Redesigning a minibinder against PilT, one step at a time

The target was the twitching motility protein PilT from Oscillatoriophycideae, possibly a single domain of it.

Target sequence: MLAVDTNTFVRLLTQDDEPQYDKSLQIFQKQDIFVPDTVLLETEWVLRFAYNFKPSEICQVFRNLLGLPNVHPTNATLIAQALRWHENSLDFADALHLAQSQSCSVLYTLDAKFAKR

Starting binder sequence: HELERERAERRERDYAREKREFEKLMRRYVQELKELAERGASEEELRRKYEELKRKMRRSGNRELWEGYSREFRYVYDYILFLARLRQ

Predicted starting complex, target first:
């Protein structure tokens, strides 16, 4: 299993106009790739600030990559929920934190709007 | 009660506006770094420009906004530096 760093990840994600994009994906698909949550967070920062991606664009890119059978996030269900919230105007870091907090058996909150139940 | 609620809502709108303006400034400065790197600037030139822009961002906004974005600005700079190294 190969862990990807943020710089390699961003380069892959931003080369979709190059003639070798499909070839790069095929190389990526030949290995099991682990994507840490911190890499996703840092990638979102770079896409937002260096490439001016909008939330919908970031979410589409993340879904495409994380949908590959050999790409392994920490928890695909939590990431998918975070992406849904991010598309609906929640900052990605906040969305990911909220998704992770809901996976706890004990939820500590002082703000009633986070307590869905 | 209503006056306190209205003052709180105004403060939230003001913060949201300030945050959007700070992000616009940060995007502008990131573009400056990208353009400098694309013109073939050395790593030392990029570092000096980054430090200059960091100082300008620190002075331009409130302390809480700068502290909240300083890590993001550094990581985006690290990425630009990585791209510059590939062009050697």
């Amino acid at each position: 299993m190969l862990a990807v760093d943020t710089n390699t990840f961003v380069r892959l994600l931003t080369q979709d106009d190059e003639p070798q994009y499909d070839k790069s994906l095929q190389i990526f698909q030949k290995q099991d790739i682990f994507v840490p949550d911190t890499v996703l967070l840092e990638t979102e920062w770079v896409l937002r600030f260096a490439y001016n991606f909008k939330p919908s664009e970031i979410c589409q890119v993340f879904r495409n990559l994380l949908g590959l059978p050999n790409v392994h996030p920490t928890n695909a269900t939590l990431i998918a929920q975070a992406l849904r919230w991010h598309e609906n105007s929640l900052d990605f870091a906040d969305a990911l934190h909220l998704a992770q907090s809901q996976s706890c058996s004990v939820l500590y909150t002082l703000d009633a709007k986070f307590a869905k139940r | 009660h209503e006056l306190e609620r209205e003052r709180a809502e105004r403060r939230e709108r003001d913060y949201a506006r300030e945050k959007r303006e700070f992000e616009k400034l940060m995007r502008r400065y990131v573009q400056e770094l990208k353009e400098l790197a694309e013109r073939g600037a050395s790593e030392e030139e990029l570092r000096r420009k980054y430090e200059e822009l960091k100082r300008k961002m620190r002075r331009s906004g409130n302390r809480e906004l700068w502290e909240g974005y300083s890590r993001e600005f550094r990581y985006v700079y690290d990425y630009i530096l990585f791209l510059a190294r590939l062009r050697q």

Nothing here was tested at the bench: the structures and the effects on binding alike are a model's predictions.

The first step made four edits to the starting binder, which served as the current lead. Val30→Ile was on helix 1, where Val30 lay against the target's Phe49 and Ala50. The others were on helix 3. Tyr75→Glu replaced a ring resting on Glu42 and Trp45, Val76→Ala trimmed a side chain set against Trp45 and Val46, and Tyr79→Ile removed a tyrosine that touched Asn7, Val10, Val46 and Tyr51 and hydrogen-bonded to Tyr51. A note on these edits: together they were predicted to weaken affinity for the target by a wide margin, so the lead stayed as it was. The model could not place the new side chains with confidence. One likely factor is that Glu75 put a negative charge near the target's Glu42.

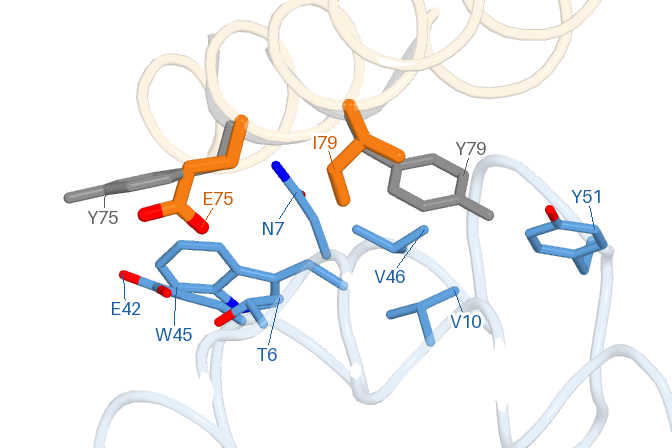
The binder's Tyr79→Ile and Tyr75→Glu modelled onto the earlier pose, with old side chains in gray, new ones in orange, and the target's Thr6, Asn7, Val10, Glu42, Trp45, Val46 and Tyr51 in blue. Each close-up shows one of several predicted models, with close polar atoms joined by dashes; the text counts only contacts that most of the models share.

The second step returned to the same lead with Arg27→Glu on helix 1 and Val76→Met, Leu83→Val and Leu86→Asp on helix 3. Arg27 had lain along the target's Phe49, Val76 against Trp45 and Val46, and both leucines against Arg11. The effect of the four edits on binding, judged against the current lead, was predicted to be a large reduction, and they were dropped. No reliable placement emerged for any of the new residues, so the contacts cannot say which edit did the harm.

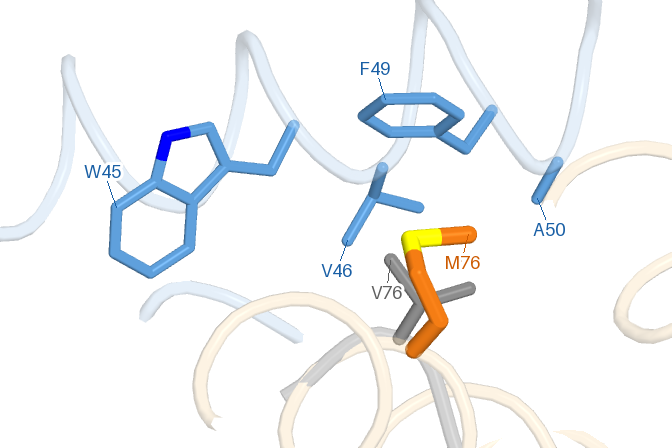
The binder's Val76→Met modelled onto the earlier pose, near the target's Trp45, Val46, Phe49 and Ala50.

The third step made two edits on helix 3. Tyr69→Phe changed a residue that touched the target's Phe49, and Tyr79→Leu changed the tyrosine that met Asn7, Val10, Val46 and Tyr51 and hydrogen-bonded to Tyr51. The double variant, set against the current lead, was predicted to be a much weaker binder of the target, and the lead was kept. Neither new side chain could be positioned with confidence. A plausible reason is that leucine has no hydroxyl with which to replace the hydrogen bond to Tyr51.

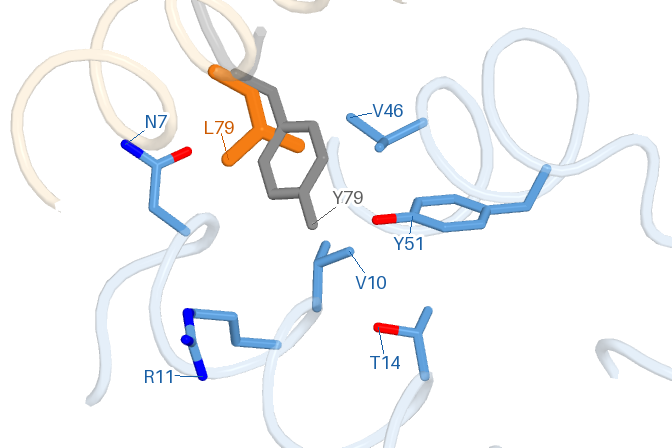
The binder's Tyr79→Leu modelled onto the earlier pose, with the target's Asn7, Val10, Arg11, Thr14, Val46 and Tyr51.

The fourth step combined Glu23→Leu on helix 1 with Val76→Arg, Tyr79→Phe and Phe82→Arg on helix 3. Glu23 had formed a salt bridge with the target's Arg48 and touched Phe49. Val76 and Tyr79 had the contacts already described, and Phe82 rested on Asn7 and Arg11. Introducing these edits into the binder was predicted to lower its affinity for the target greatly, and the lead did not change. The new contacts were too uncertain to read. Leu23 could not keep the salt bridge, and Arg82 brought positive charge toward Arg11; either may have contributed.

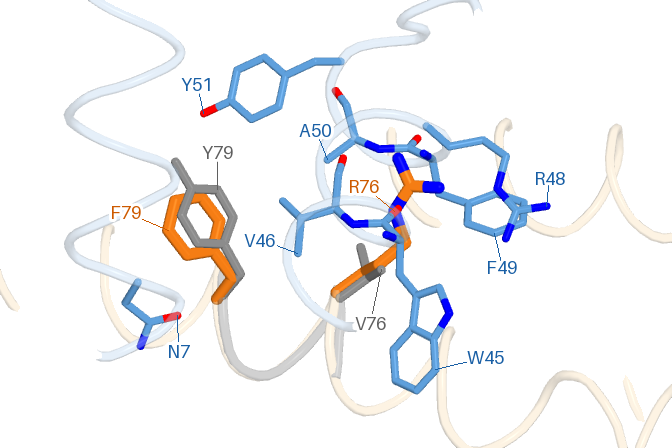
The binder's Tyr79→Phe and Val76→Arg modelled onto the earlier pose, with the target's Asn7, Trp45, Val46, Arg48, Phe49, Ala50 and Tyr51.

The fifth step was a single edit, Arg27→Thr, on helix 1. Arg27 had covered part of the target's Phe49. A note on Arg27→Thr: it was predicted to weaken affinity for the target severely, and here the loss belonged to one edit alone. The lead still had Arg27. The model gave no trustworthy position for Thr27, but threonine is much shorter than arginine and probably covered less of the phenylalanine.

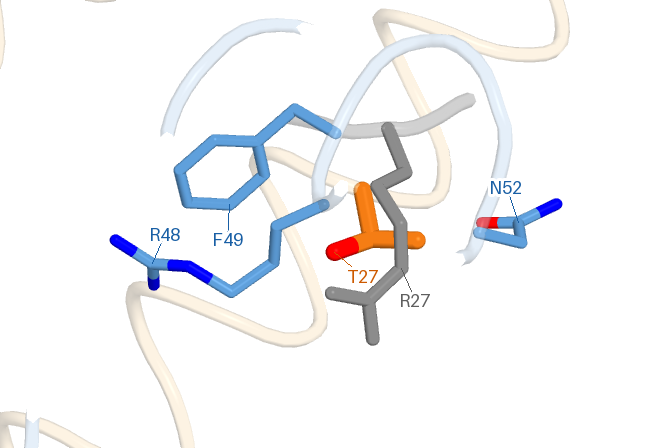
The binder's Arg27→Thr beside the target's Arg48, Phe49 and Asn52.

The sixth step changed two neighbors on helix 3, Phe82→Ser and Leu83→Arg. Phe82 had rested on the target's Asn7 and Arg11, and Leu83 on Arg11. The effect of the pair on binding, judged against the current lead, was predicted to be an improvement, and the double variant became the new lead. Ser82 made no lasting contact. Arg83 formed salt bridges with Asp16 and Asp17 and hydrogen-bonded to Gln20, though it also sat near the like-charged Arg11. The likely gain was a positive charge facing two negative ones, but the pair was tested together, so the credit stays shared.

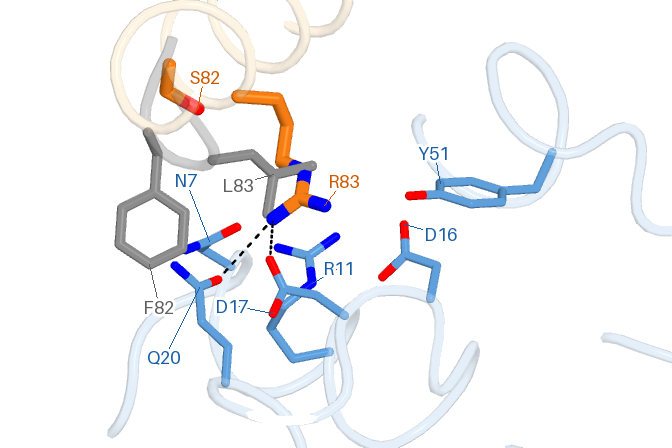
The binder's Leu83→Arg and Phe82→Ser, with the target's Asn7, Arg11, Asp16, Asp17, Gln20 and Tyr51.

The seventh step built on that lead with four edits on helix 3: Ser70→Pro, Glu72→Arg, Tyr75→Arg and Tyr79→Ile. Ser70 had no steady contact. Glu72 hydrogen-bonded to the target's Trp45, lay against it, and paired with Arg48. Tyr75 now touched Thr6, Glu42, Trp45 and Val46 and hydrogen-bonded to Glu42, while Tyr79 met Val10, Val46 and Tyr51 and hydrogen-bonded to Arg11 and Tyr51. The fourfold variant, set against the current lead, was predicted to be a much weaker binder of the target, and it was set aside. The new side chains had no dependable placement. Arg72 would have faced Arg48 with the same charge, and proline fits poorly within a helix; either could have hurt.

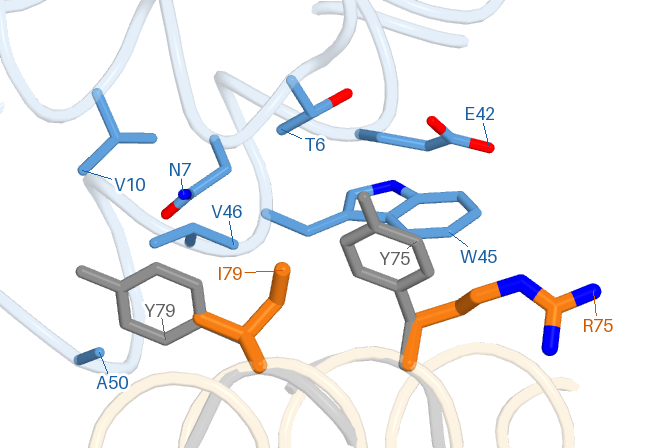
The binder's Tyr79→Ile and Tyr75→Arg modelled onto the earlier pose, with the target's Thr6, Asn7, Val10, Glu42, Trp45, Val46 and Ala50.

The eighth step paired Glu23→Gln on helix 1 with Tyr69→Met on helix 3. Glu23 held its salt bridge to the target's Arg48 and touched Phe49, which Tyr69 also covered. Introducing the two edits into the binder was predicted to lower its affinity for the target, though not drastically, and the lead was unchanged. Gln23 still touched Phe49 but, being uncharged, lost the salt bridge. Met69 only grazed Phe49. Both changes probably cost something, and the step could not divide the blame.

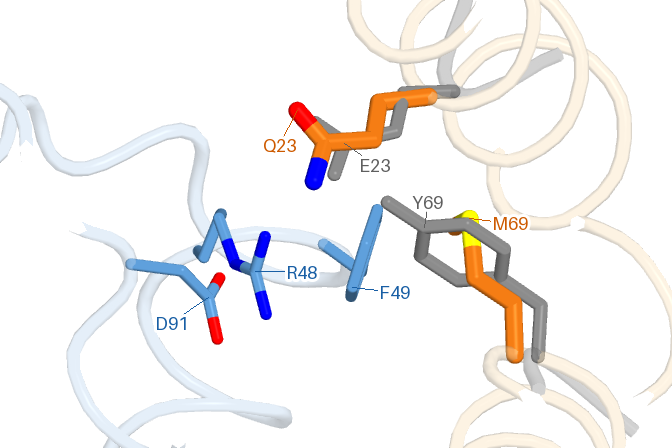
The binder's Glu23→Gln and Tyr69→Met, with the target's Arg48, Phe49 and Asp91.

The ninth step was Tyr75→Val alone, on helix 3. Tyr75 had touched the target's Thr6, Glu42, Trp45 and Val46 and hydrogen-bonded to Glu42. A note on Tyr75→Val: it was predicted to improve affinity for the target, and it was carried forward as the new lead. Val75 kept only Glu42 and Trp45. Nearby, Ser82 gained a hydrogen bond to Asn7 and Arg83 one to Tyr51. The smaller side chain may have let its neighbors settle better, but a shorter list of contacts at position 75 does not itself explain a gain.

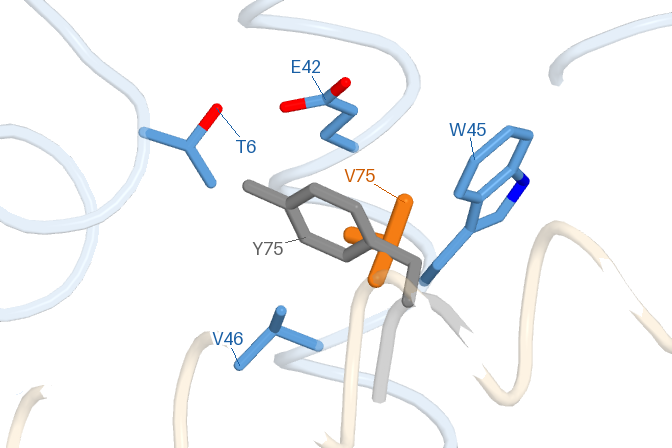
The binder's Tyr75→Val, with the target's Thr6, Glu42, Trp45 and Val46.

The tenth step made four edits: Glu23→His on helix 1, and Tyr69→Gln, Val76→Ala and Leu86→Phe on helix 3. Glu23 bridged to the target's Arg48 and touched Phe49, Tyr69 covered Phe49, Val76 sat on Trp45 and Val46, and Leu86 touched Gln20. The effect of the set on binding, judged against the current lead, was predicted to be a large reduction, so none was kept. The model's placement of all four was unreliable. Histidine lacks glutamate's negative charge, which probably cost the pairing with Arg48, but the edits cannot be separated.

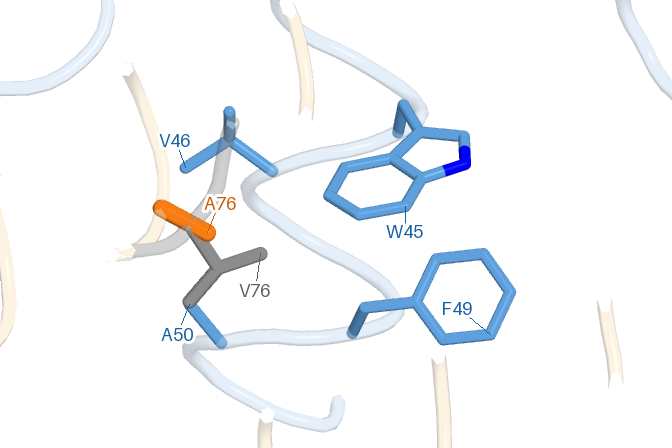
The binder's Val76→Ala, with the target's Trp45, Val46, Phe49 and Ala50.

The eleventh step combined Arg27→Trp and Lys34→His on helix 1 with Val76→Leu and Arg83→Lys on helix 3. Arg27 lay on the target's Phe49, close to the like-charged Arg48. Lys34 touched Ala50 and hydrogen-bonded to its backbone, Val76 met Trp45 and Val46, and Arg83 paired with Asp16 and hydrogen-bonded to Tyr51. The variant, set against the current lead, was predicted to be a much weaker binder of the target, and the lead held. No new side chain was placed with confidence. Lys83 kept the positive charge, so loss of charge there cannot be the explanation, and the contacts do not supply another.

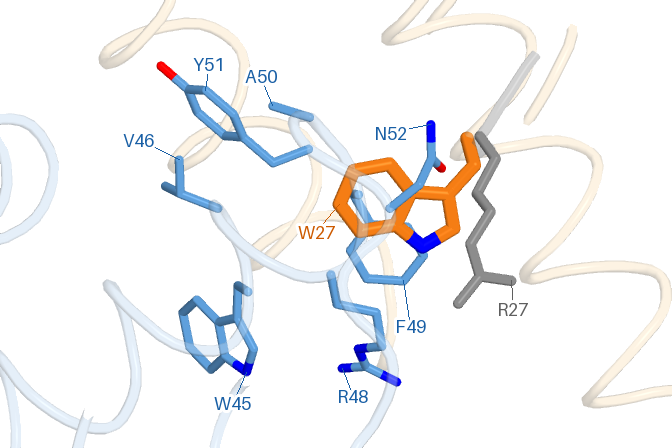
The binder's Arg27→Trp modelled onto the earlier pose, with the target's Trp45, Val46, Arg48, Phe49, Ala50, Tyr51 and Asn52.

The twelfth step made four edits: His1→Ser in the opening loop, Met26→Val and Arg27→Lys on helix 1, and Leu86→Glu on helix 3. His1 touched nothing steadily, Met26 and Arg27 both lay on the target's Phe49, and Leu86 touched Gln20. Introducing this set into the binder was predicted to raise its affinity for the target, and all four edits entered the new lead. Val26 still met Phe49, and Lys27 reached both Arg48 and Phe49. Glu86 formed a salt bridge with Arg11, despite lying near the like-charged Asp17. That new pairing of opposite charges may have helped, but no single edit can claim the gain.

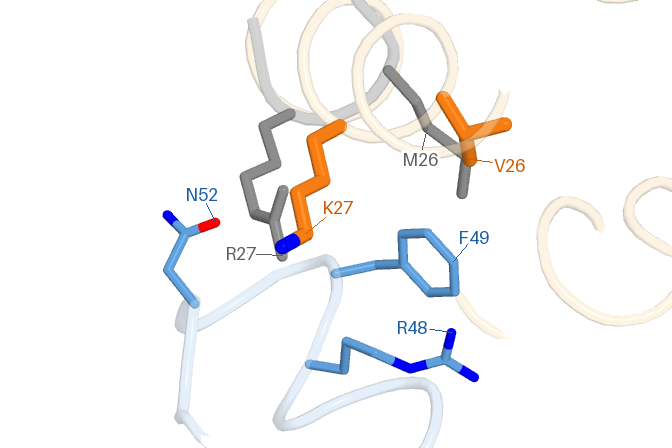
The binder's Arg27→Lys and Met26→Val, with the target's Arg48, Phe49 and Asn52.

The thirteenth step put Glu23→Tyr, Lys27→Phe and Val30→Ile on helix 1 and Arg83→Gln on helix 3. Glu23 bridged to the target's Arg48 and touched it and Phe49, Lys27 lay on the same two residues, and Val30 touched Phe49 and Ala50. Arg83 paired with Asp16 and hydrogen-bonded to Tyr51, with Arg11 close by. A note on these edits: together they were predicted to weaken affinity for the target greatly, and the lead was retained. None of the replacements settled into a confident position. Tyr23 and Gln83 each gave up a charge that had an opposite partner, a probable part of the loss.

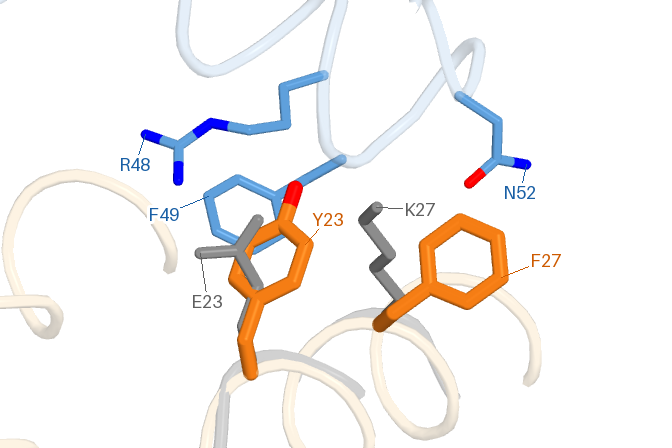
The binder's Glu23→Tyr and Lys27→Phe modelled onto the earlier pose, with the target's Arg48, Phe49 and Asn52.

The fourteenth step made two edits on helix 3, Ser70→Gly and Val76→Pro. Ser70 had no steady contact, while Val76 touched the target's Trp45, Val46 and Phe49. The effect of the pair on binding, judged against the current lead, was predicted to be a reduction of moderate size, and the lead stayed in place. Gly70 still touched nothing, and Pro76 kept only Phe49. Glycine and proline both tend to disfavor helices, which may explain part of the loss.

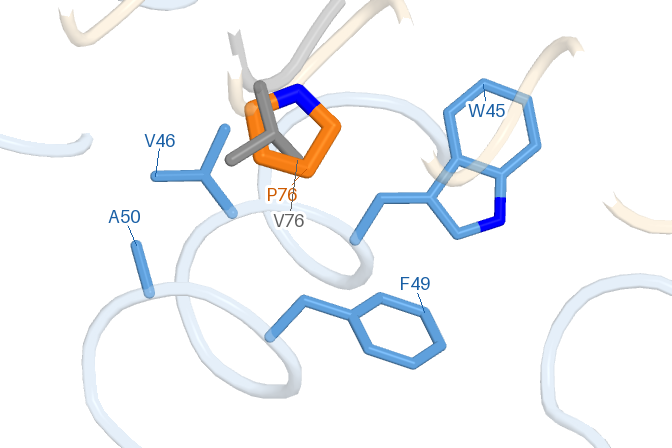
The binder's Val76→Pro, with the target's Trp45, Val46, Phe49 and Ala50.

The fifteenth step was Arg83→Tyr alone, on helix 3. Arg83 formed a salt bridge with the target's Asp16 and hydrogen-bonded to Tyr51, near the like-charged Arg11. The Arg83→Tyr variant, set against the current lead, was predicted to be a much weaker binder of the target, so arginine remained. Tyr83 made only glancing contact with Arg11, Asp16 and Asp17. Tyrosine carries no positive charge to pair with Asp16, the likeliest reason for the loss.

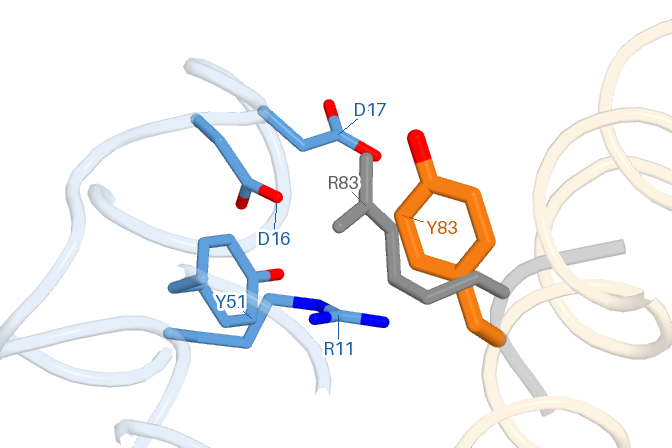
The binder's Arg83→Tyr, with the target's Arg11, Asp16, Asp17 and Tyr51.

The sixteenth step combined Lys27→Phe on helix 1 with Glu72→Asp, Arg83→Trp and Glu86→Asp on helix 3. Lys27 lay on the target's Arg48 and Phe49. Glu72 hydrogen-bonded to Trp45, bridged to Arg48 and touched Trp45 and Phe49. Arg83 paired with Asp16 and hydrogen-bonded to Tyr51, and Glu86 paired with Arg11. Introducing the four edits into the binder was predicted to lower its affinity for the target greatly, and they were not kept. Phe27 held only Phe49. Asp72 lost Phe49 but kept its other contacts, and Asp86 kept its salt bridge. Trp83 had just a hydrogen bond from its backbone to Gln20. The lost charge pairing at position 83 probably mattered, though the other edits may have added to the damage.

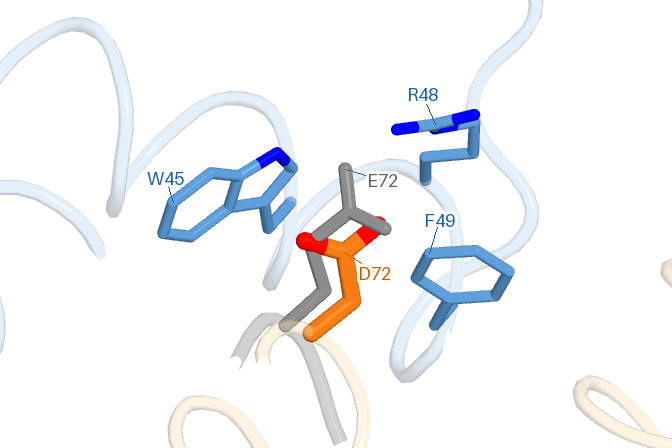
The binder's Glu72→Asp, with the target's Trp45, Arg48 and Phe49.

The seventeenth step was Arg71→Gln alone, on helix 3, where Arg71 lay against the target's Trp45. A note on Arg71→Gln: it was predicted to leave affinity for the target about as it was, and the lead kept its arginine. Gln71 still lay against Trp45. The positive charge probably did little at this position.

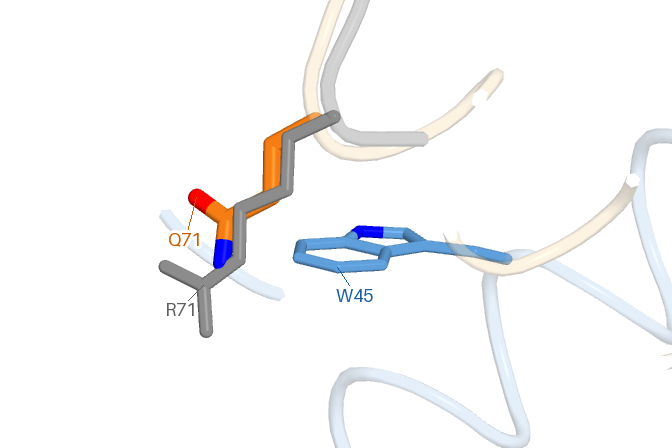
The binder's Arg71→Gln beside the target's Trp45.

The eighteenth step paired Glu72→Asp with Tyr79→Ile on helix 3. Glu72 had its hydrogen bond to the target's Trp45, its salt bridge with Arg48 and its contact with Phe49. Tyr79 touched Asn7, Val10, Val46 and Tyr51 and hydrogen-bonded to Tyr51. The effect of the pair on binding, judged against the current lead, was predicted to be a large reduction, and the lead stood. Neither new residue had a confident placement. Isoleucine cannot form the side-chain hydrogen bond that tyrosine made, a probable contributor.

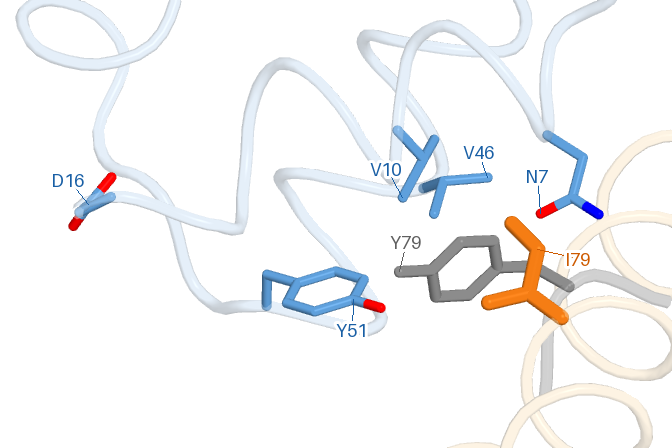
The binder's Tyr79→Ile, with the target's Asn7, Val10, Asp16, Val46 and Tyr51.

The best design was therefore the lead from the twelfth step, predicted to bind far better than the starting binder. It combined His1→Ser, Met26→Val, Arg27→Lys, Tyr75→Val, Phe82→Ser, Leu83→Arg and Leu86→Glu.

Final binder sequence: SELERERAERRERDYAREKREFEKLVKRYVQELKELAERGASEEELRRKYEELKRKMRRSGNRELWEGYSREFRVVYDYILSRARERQ

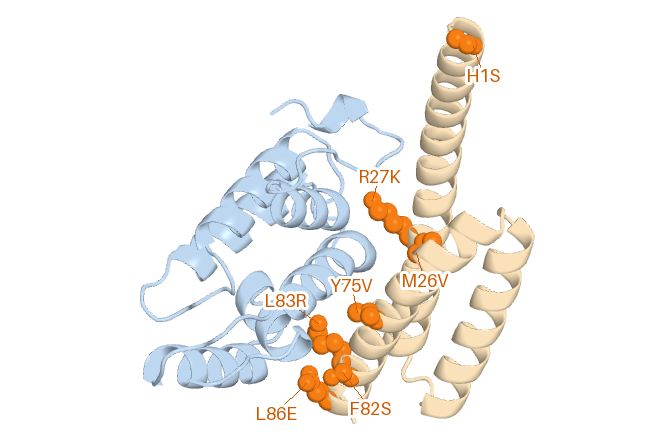
The whole final complex, with the target in pale blue, the binder in pale orange, and the side chains that differ from the start as orange spheres.

Taken together, the predictions favored a binder that met this target with helices 1 and 3. Around the target's Phe49 and Arg48, they favored a long basic side chain at position 27: threonine alone was costly, while lysine was accepted within a successful set. Glutamate at 23 and 72 suited Arg48, and every set that replaced either one lost ground, though neither was tested alone.

At the other end of the site, the clearest preference was for arginine at 83, facing Asp16. It arrived in a successful pair, and changing it to tyrosine alone was costly. Glutamate at 86 offered Arg11 an opposite charge, but its own share of the gain is unknown. At 75 a small valine was favored over tyrosine, in a direct test.

Tyr79 was best left alone. Isoleucine, leucine and phenylalanine all appeared in losing sets, and none can replace its hydroxyl, though other edits were always present. Val76 also survived every set that changed it, with the same doubt. Position 71 tolerated glutamine. What the predictions advised against was removing a charge that has an opposite partner, placing like charges face to face, and putting proline inside helix 3.